# Replacements in a minibinder against a PAS domain-containing protein

Our target is a PAS domain-containing protein from Ferrovibrio.

Target sequence: MVRHITSVAESDLDDRLSGLIGYWAGKRQGRRFPARADFDPLELKPLLGHLLMVDVVRGPEDQLRFRYRLFGSEFVFYHGADMTGRWLEDIANPGFRDELLDFYRSVVTEGEVRTLSYDYLRDDRRHRFQAVLLPLAADGKTVNIVLGCGVPVESVPI

Starting binder sequence: LSEAERARRRSAPYLFKLFIEYLLFSGYPKDEVNEIIKQFRAMTPEEQREYARQLQKDYPDLFEE

Every structure and binding effect here is a model's prediction, so experiments might tell a different story.

## Round 1: p.Leu18Trp and p.Phe25Tyr

We begin in the binder's second helix. Leu18 rests against target Leu48. Phe25 sits among the target's Phe39, Pro41, Leu44, Leu51, Met53 and Leu70, while its backbone hydrogen-bonds to Arg36.

Computed binding goes down sharply, and the starting design remains our best so far, the incumbent. The variant has no reliable pose. A bulkier ring at 18 or a hydroxyl in the greasy pocket around 25 could be responsible, but we cannot separate them.

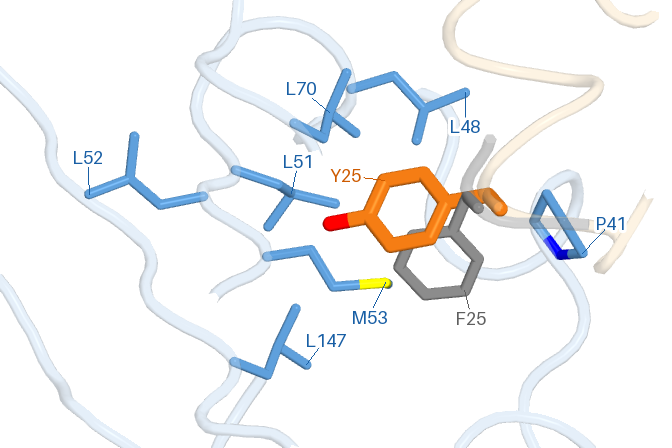
Here is p.Phe25Tyr near target Pro41, Leu51, Met53 and Leu70, with the old side chain gray, the new one orange and target residues blue. The close-ups each come from a single predicted structure, whose polar contacts are dashed; the text goes by what most predictions agree on, which may be fewer bonds.

## Round 2: p.Ser26Leu and p.Lys30Leu

Binder Ser26, in helix 2, hydrogen-bonds through its backbone to target Arg36. Lys30, in helix 3, has no lasting partner.

The predicted effect is positive, and we carry both leucines forward. Leu26 keeps the bond and leans on target Pro41, while Leu30 grazes Arg69, Thr84 and Gly85. Binder Leu24 now meets target Leu70, and binder Tyr28 forms a backbone hydrogen bond with Arg69. Added nonpolar surface probably helps, through either replacement or both.

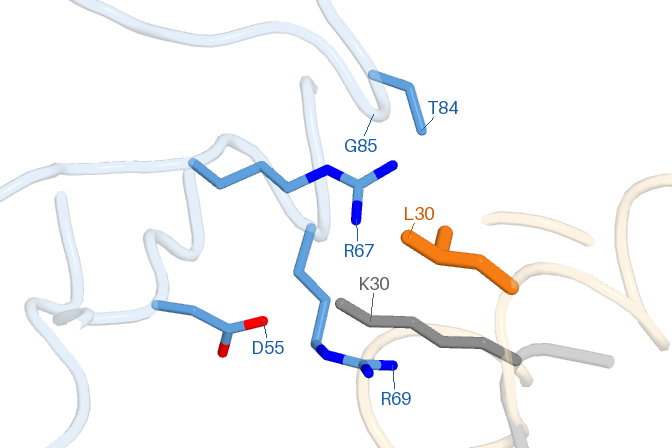
We see p.Lys30Leu beside target Arg69, Thr84 and Gly85.

## Round 3: p.Glu21Asn

In binder helix 2, Glu21 lies against target Leu70 and Gly72 and hydrogen-bonds to Ser73.

Computed binding goes up, giving us a new incumbent. Asn21 stays on Leu70 and bonds to the backbone of target Phe71, as binder Lys17 now does. Binder Arg9 gains a salt bridge to target Glu74, and binder Tyr14 reaches Ser73. A shorter polar side chain may fit this stretch of backbone more comfortably.

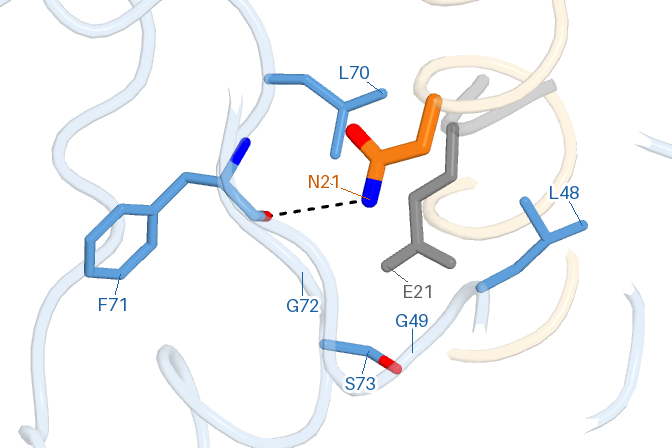
Target Leu70, Phe71, Gly72 and Ser73 surround p.Glu21Asn.

## Round 4: p.Phe25Leu and p.Glu64Gln

Binder Phe25 fills the hydrophobic pocket, and Glu64, in the tail loop, makes a backbone hydrogen bond with target Lys45.

The predicted effect is negative, so the incumbent stays. Gln64 keeps its bond. Leu25 still bonds to target Arg36 but packs against Pro41 alone, and binder Asn21 loses its bond to Phe71. An underfilled pocket is the likelier cause, though neither replacement is tested alone.

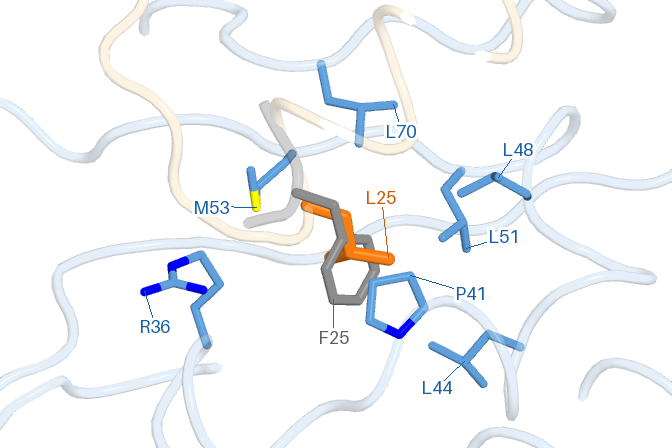
This is p.Phe25Leu with target Arg36, Pro41, Leu51 and Met53.

## Round 5: p.Lys17Tyr, p.Asn21Leu and p.Tyr22Met

All three sit in binder helix 2. Lys17 hydrogen-bonds to target Phe71 and Thr84, touches Ser73 and pairs with Asp82. Asn21 contacts target Leu70 and Phe71, and Tyr22 covers target Pro41 and Leu42.

Computed binding goes far down, and we keep the incumbent. No trustworthy pose emerges, so we can only suspect that losing polar bonds and the ring at 22 together is too costly.

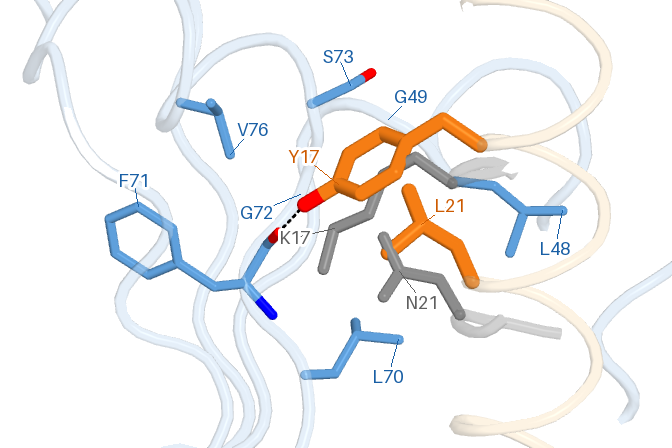
Both p.Lys17Tyr and p.Asn21Leu appear beside target Leu70, Phe71 and Ser73.

## Round 6: p.Arg9Lys and p.Asp61Asn

Arg9, in binder helix 1, forms a salt bridge with target Glu74. Asp61, in the tail, has a backbone hydrogen bond with target Lys45.

The predicted effect is neutral, and the incumbent holds. Both interactions survive, and binder Tyr14 adds a hydrogen bond to Glu74. Presumably lysine supplies the same charge, and the backbone bond needs no acidic side chain.

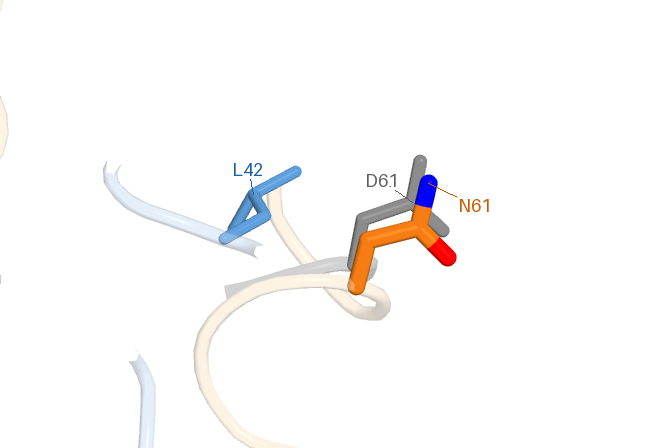
Here p.Asp61Asn lies next to target Leu42.

## Round 7: p.Lys17Pro and p.Gln56Met

Binder Lys17 has its network with target Phe71, Ser73, Asp82 and Thr84. Gln56, in helix 4, makes no stable contact.

Computed binding holds about level, so neither replacement is kept. Pro17 only brushes Ser73, and Met56 finds no partner. Binder Arg9 and Tyr14 lose their contacts, but Asn21 gains target Gly72 and Ser73, and binder Glu5 leaves the like-charged Glu74. Gains and losses may cancel.

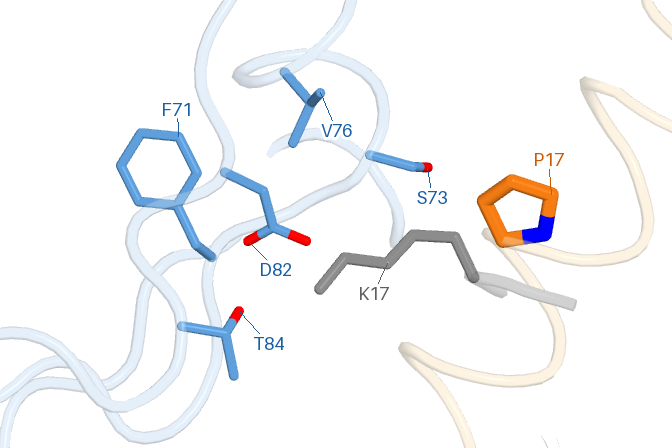
We see p.Lys17Pro with target Phe71, Ser73, Asp82 and Thr84.

## Round 8: p.Leu30Ala

From helix 3, binder Leu30 just skims target Arg67, Tyr68, Arg69, Thr84 and Gly85.

The predicted effect is strongly negative, and leucine stays. Ala30 has no persistent contact. Binder Lys17 loses its bond to target Phe71, while binder Tyr14 gains one to Glu74. These contacts hardly explain so large a drop; perhaps leucine's bulk helps seat this edge of the binder.

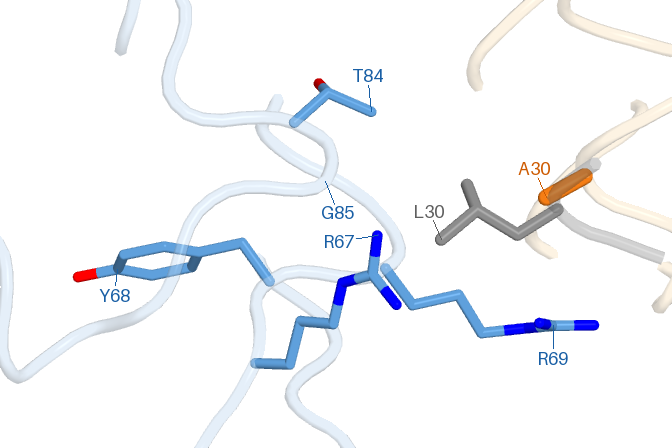
Target Arg67, Tyr68, Arg69, Thr84 and Gly85 frame p.Leu30Ala.

## Round 9: p.Lys17Gly, p.Asn21Asp and p.Asp61Glu

Binder Lys17 holds its polar network, Asn21 contacts target Leu70 and Phe71, and Asp61 bonds to target Lys45.

Computed binding goes up, and all three enter the incumbent. Asp21 nestles against target Leu48, Leu70, Gly72 and Ser73, hydrogen-bonding to Ser73's backbone and side chain. Glu61 keeps its bond and reaches target Leu42. Gly17 scarcely meets Ser73, and binder Arg9, Tyr14 and Leu18 lose contacts. A short carboxylate plausibly suits the donors on Ser73, although the credit belongs to the trio.

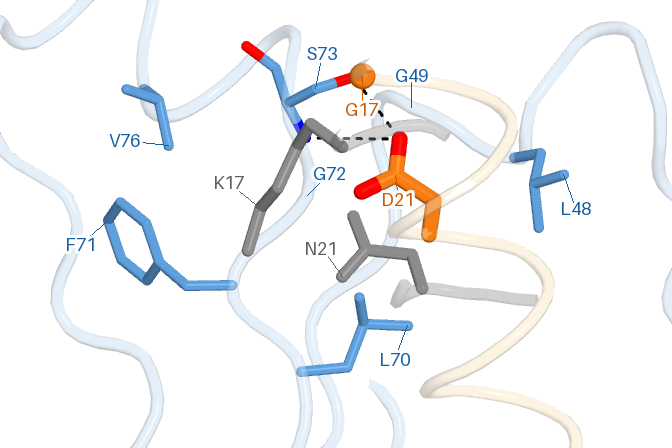
This view shows p.Asn21Asp and p.Lys17Gly near target Leu48, Leu70, Gly72 and Ser73.

## Round 10: p.Ala4Lys

Ala4, early in binder helix 1, has no regular contact with the target.

Computed binding is essentially unchanged, and alanine stays. Lys4 finds no partner either, so its charge probably lies too far away to matter.

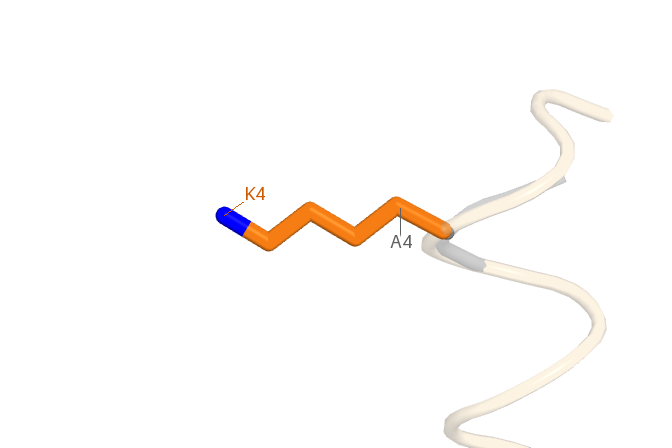
Here is p.Ala4Lys, with no target residue close enough to draw.

## Round 11: p.Phe25Ile

We return to binder Phe25, whose ring spans the target's hydrophobic pocket.

Computed binding goes down steeply, leaving the incumbent in place. Ile25 retains target Arg36, Pro41, Leu51, Met53 and Leu70 but misses Phe39 and Leu44. Binder Asp21 loses much of its packing, and new contacts at binder positions 18, 21 and 26 do not compensate. Hydrophobicity alone seems insufficient: a short, branched side chain lacks the reach of a flat ring.

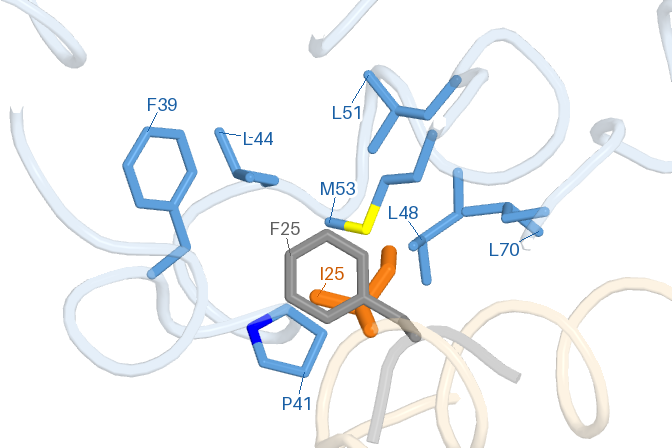
We see p.Phe25Ile among target Phe39, Pro41, Leu44 and Met53.

## Round 12: p.Asp58Glu

Binder Asp58 sits in helix 4 without a consistent target partner.

The predicted effect is negligible, and the incumbent continues. Glu58 is equally unengaged, so the extra methylene apparently changes little.

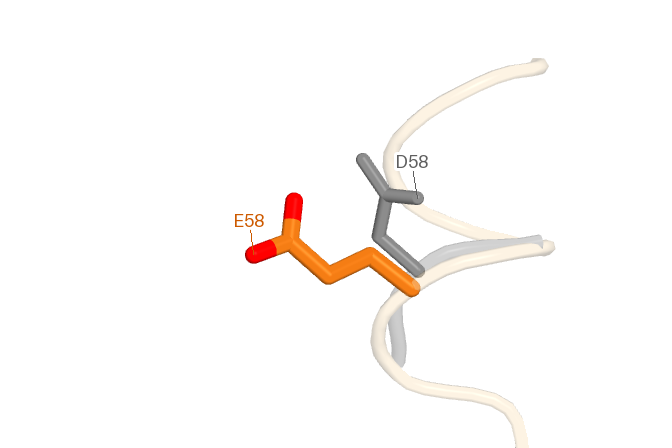
This is p.Asp58Glu, with no target residue near enough to show.

## Round 13: p.Tyr22Asn and p.Leu62Ile

Binder Tyr22 covers target Pro41 and Leu42, and Leu62 presses on that same Leu42 from the binder's tail.

Computed binding goes down, so we keep neither. Asn22 only grazes target Pro41 and Leu48, and Ile62 barely reaches Leu42 and Lys45. Uncovering this nonpolar patch probably explains the loss, though each replacement's share is unknown.

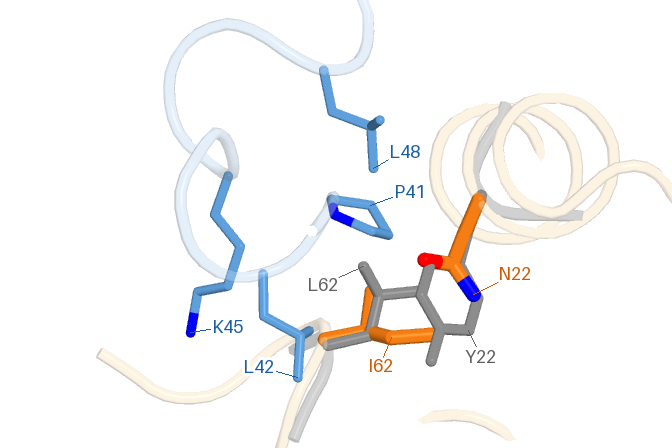
Target Pro41, Leu42, Lys45 and Leu48 accompany p.Tyr22Asn and p.Leu62Ile.

## Round 14: p.Leu18Asn, p.Glu61Ala and p.Glu64Ser

Binder Leu18 now only brushes target Leu48, Gly49 and Ser73. In the tail, Glu61 touches target Leu42, and both glutamates make backbone bonds with Lys45.

Computed binding hardly moves, and the incumbent stands. Asn18 remains peripheral, while Ala61 and Ser64 preserve the tail's contacts. Those contacts appear not to need negative charge.

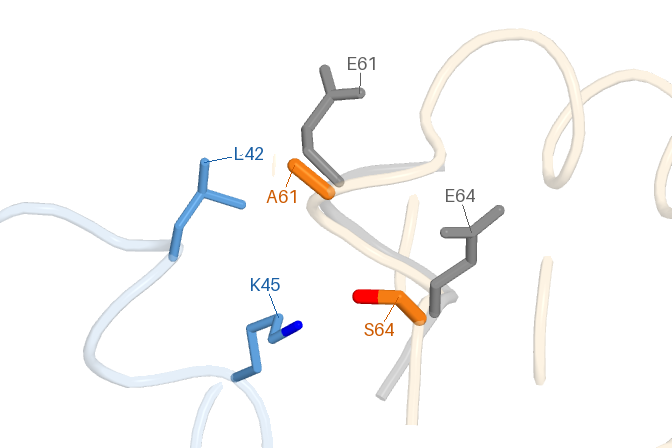
Here are p.Glu61Ala and p.Glu64Ser beside target Leu42 and Lys45.

## Round 15: p.Phe25Arg

Recall that binder Phe25 lies among nonpolar target side chains, including Phe39, Leu51 and Met53.

The predicted effect is severely negative, and phenylalanine stays. There is no dependable pose to inspect, but burying a charged group among greasy residues would likely carry a heavy desolvation cost.

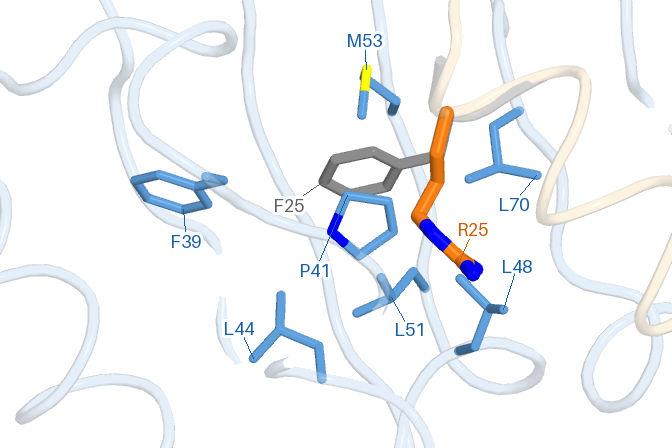
The p.Phe25Arg variant is laid onto the earlier design's pose, near target Phe39, Leu51 and Met53.

## Round 16: p.Pro13Glu, p.Gln48Arg and p.Glu64Ser

Binder Pro13, in helix 2, and Gln48, in helix 4, lack steady partners. Glu64 has its backbone bond with target Lys45.

The predicted effect is about neutral, so nothing carries forward. Glu13 and Arg48 stay unengaged, and Ser64 keeps the bond. The target presumably sees much the same surface.

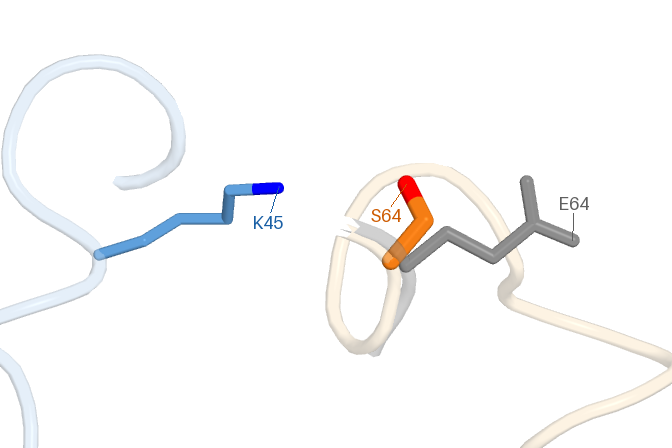
We see p.Glu64Ser next to target Lys45.

## Round 17: p.Arg8Glu

In binder helix 1, Arg8 forms a salt bridge with target Glu74 and lies against Phe77.

Computed binding goes down a long way, and we retain the incumbent. Glu8 holds neither contact. Binder Arg9 and Tyr14 pick up Glu74, Arg9 also bonds to target Tyr78, and binder Glu5 moves clear of Glu74, all without rescuing it. Arginine seems valuable for offering both complementary charge and a surface for the aromatic ring.

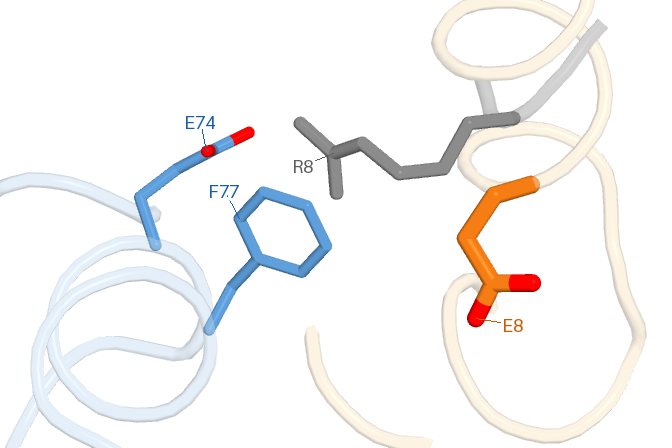
Target Glu74 and Phe77 appear with p.Arg8Glu.

## Round 18: p.Leu24Tyr

Binder Leu24, in helix 2, rests on target Leu70.

Computed binding stays roughly where it is, and so does the incumbent. Tyr24 keeps Leu70 and extends to target Thr84. This position seems to have room for a ring without rewarding it.

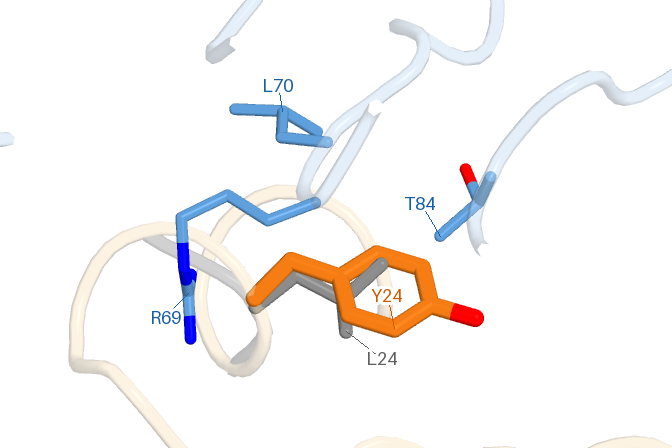
This is p.Leu24Tyr with target Arg69, Leu70 and Thr84.

## Round 19: p.Arg8Phe, p.Asp21Ile and p.Phe25Val

In the binder, Arg8 engages target Glu74 and Phe77, Asp21 hydrogen-bonds to target Ser73, and Phe25 fills the pocket.

The predicted effect is strongly negative, and none is kept. Phe8 retains Phe77 without the salt bridge, Ile21 packs without hydrogen bonds, and Val25 keeps only target Pro41 and the Arg36 bond. Binder Glu5, Arg9 and Tyr14 gain contacts, but the combined losses probably outweigh them.

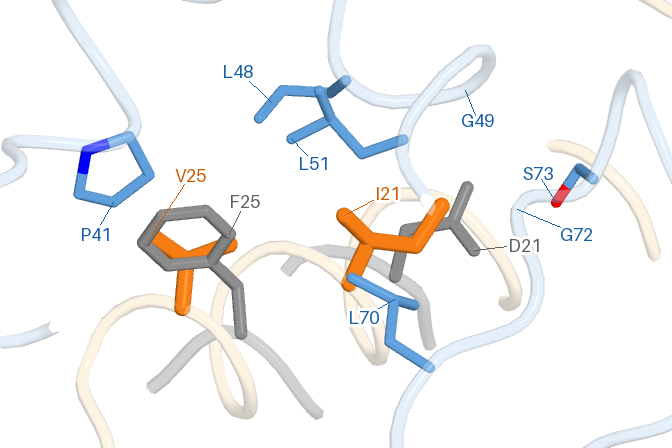
Both p.Phe25Val and p.Asp21Ile appear near target Pro41, Leu48, Leu70 and Ser73.

## What this target wants from a binder

Our best design is the incumbent from round 9, with computed binding far above the start. Relative to that start, it carries p.Lys17Gly, p.Glu21Asp, p.Ser26Leu, p.Lys30Leu and p.Asp61Glu.

Final binder sequence: LSEAERARRRSAPYLFGLFIDYLLFLGYPLDEVNEIIKQFRAMTPEEQREYARQLQKDYPELFEE

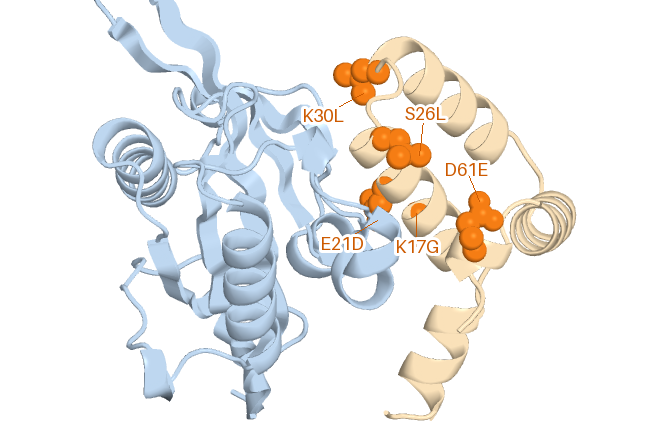
The whole final complex shows the target in pale blue, the binder in pale orange and side chains that differ from the start as orange spheres.

The predictions favor phenylalanine at binder position 25, filling the target pocket of Phe39, Pro41, Leu44, Leu51, Met53 and Leu70. They favor arginine at 8, against target Glu74 and Phe77, and leucine at 30, despite its light contacts. Single replacements support each of these.

At 21, they prefer a short polar side chain facing target Leu70 through Ser73: asparagine beats glutamate, and aspartate features in the best combination. Grouped replacements also suggest covering target Pro41 and Leu42 with binder Tyr22, Leu26 and Leu62. The tail's backbone bonds with target Lys45 tolerate several side chains at 61 and 64.

What should we avoid? The predictions disfavor a smaller or charged residue at 25, a negative charge at 8 and trimming 30 to alanine. With less certainty, because other replacements come along, they also disfavor tyrosine at 25, a nonpolar residue at 21 and giving up the ring at 22.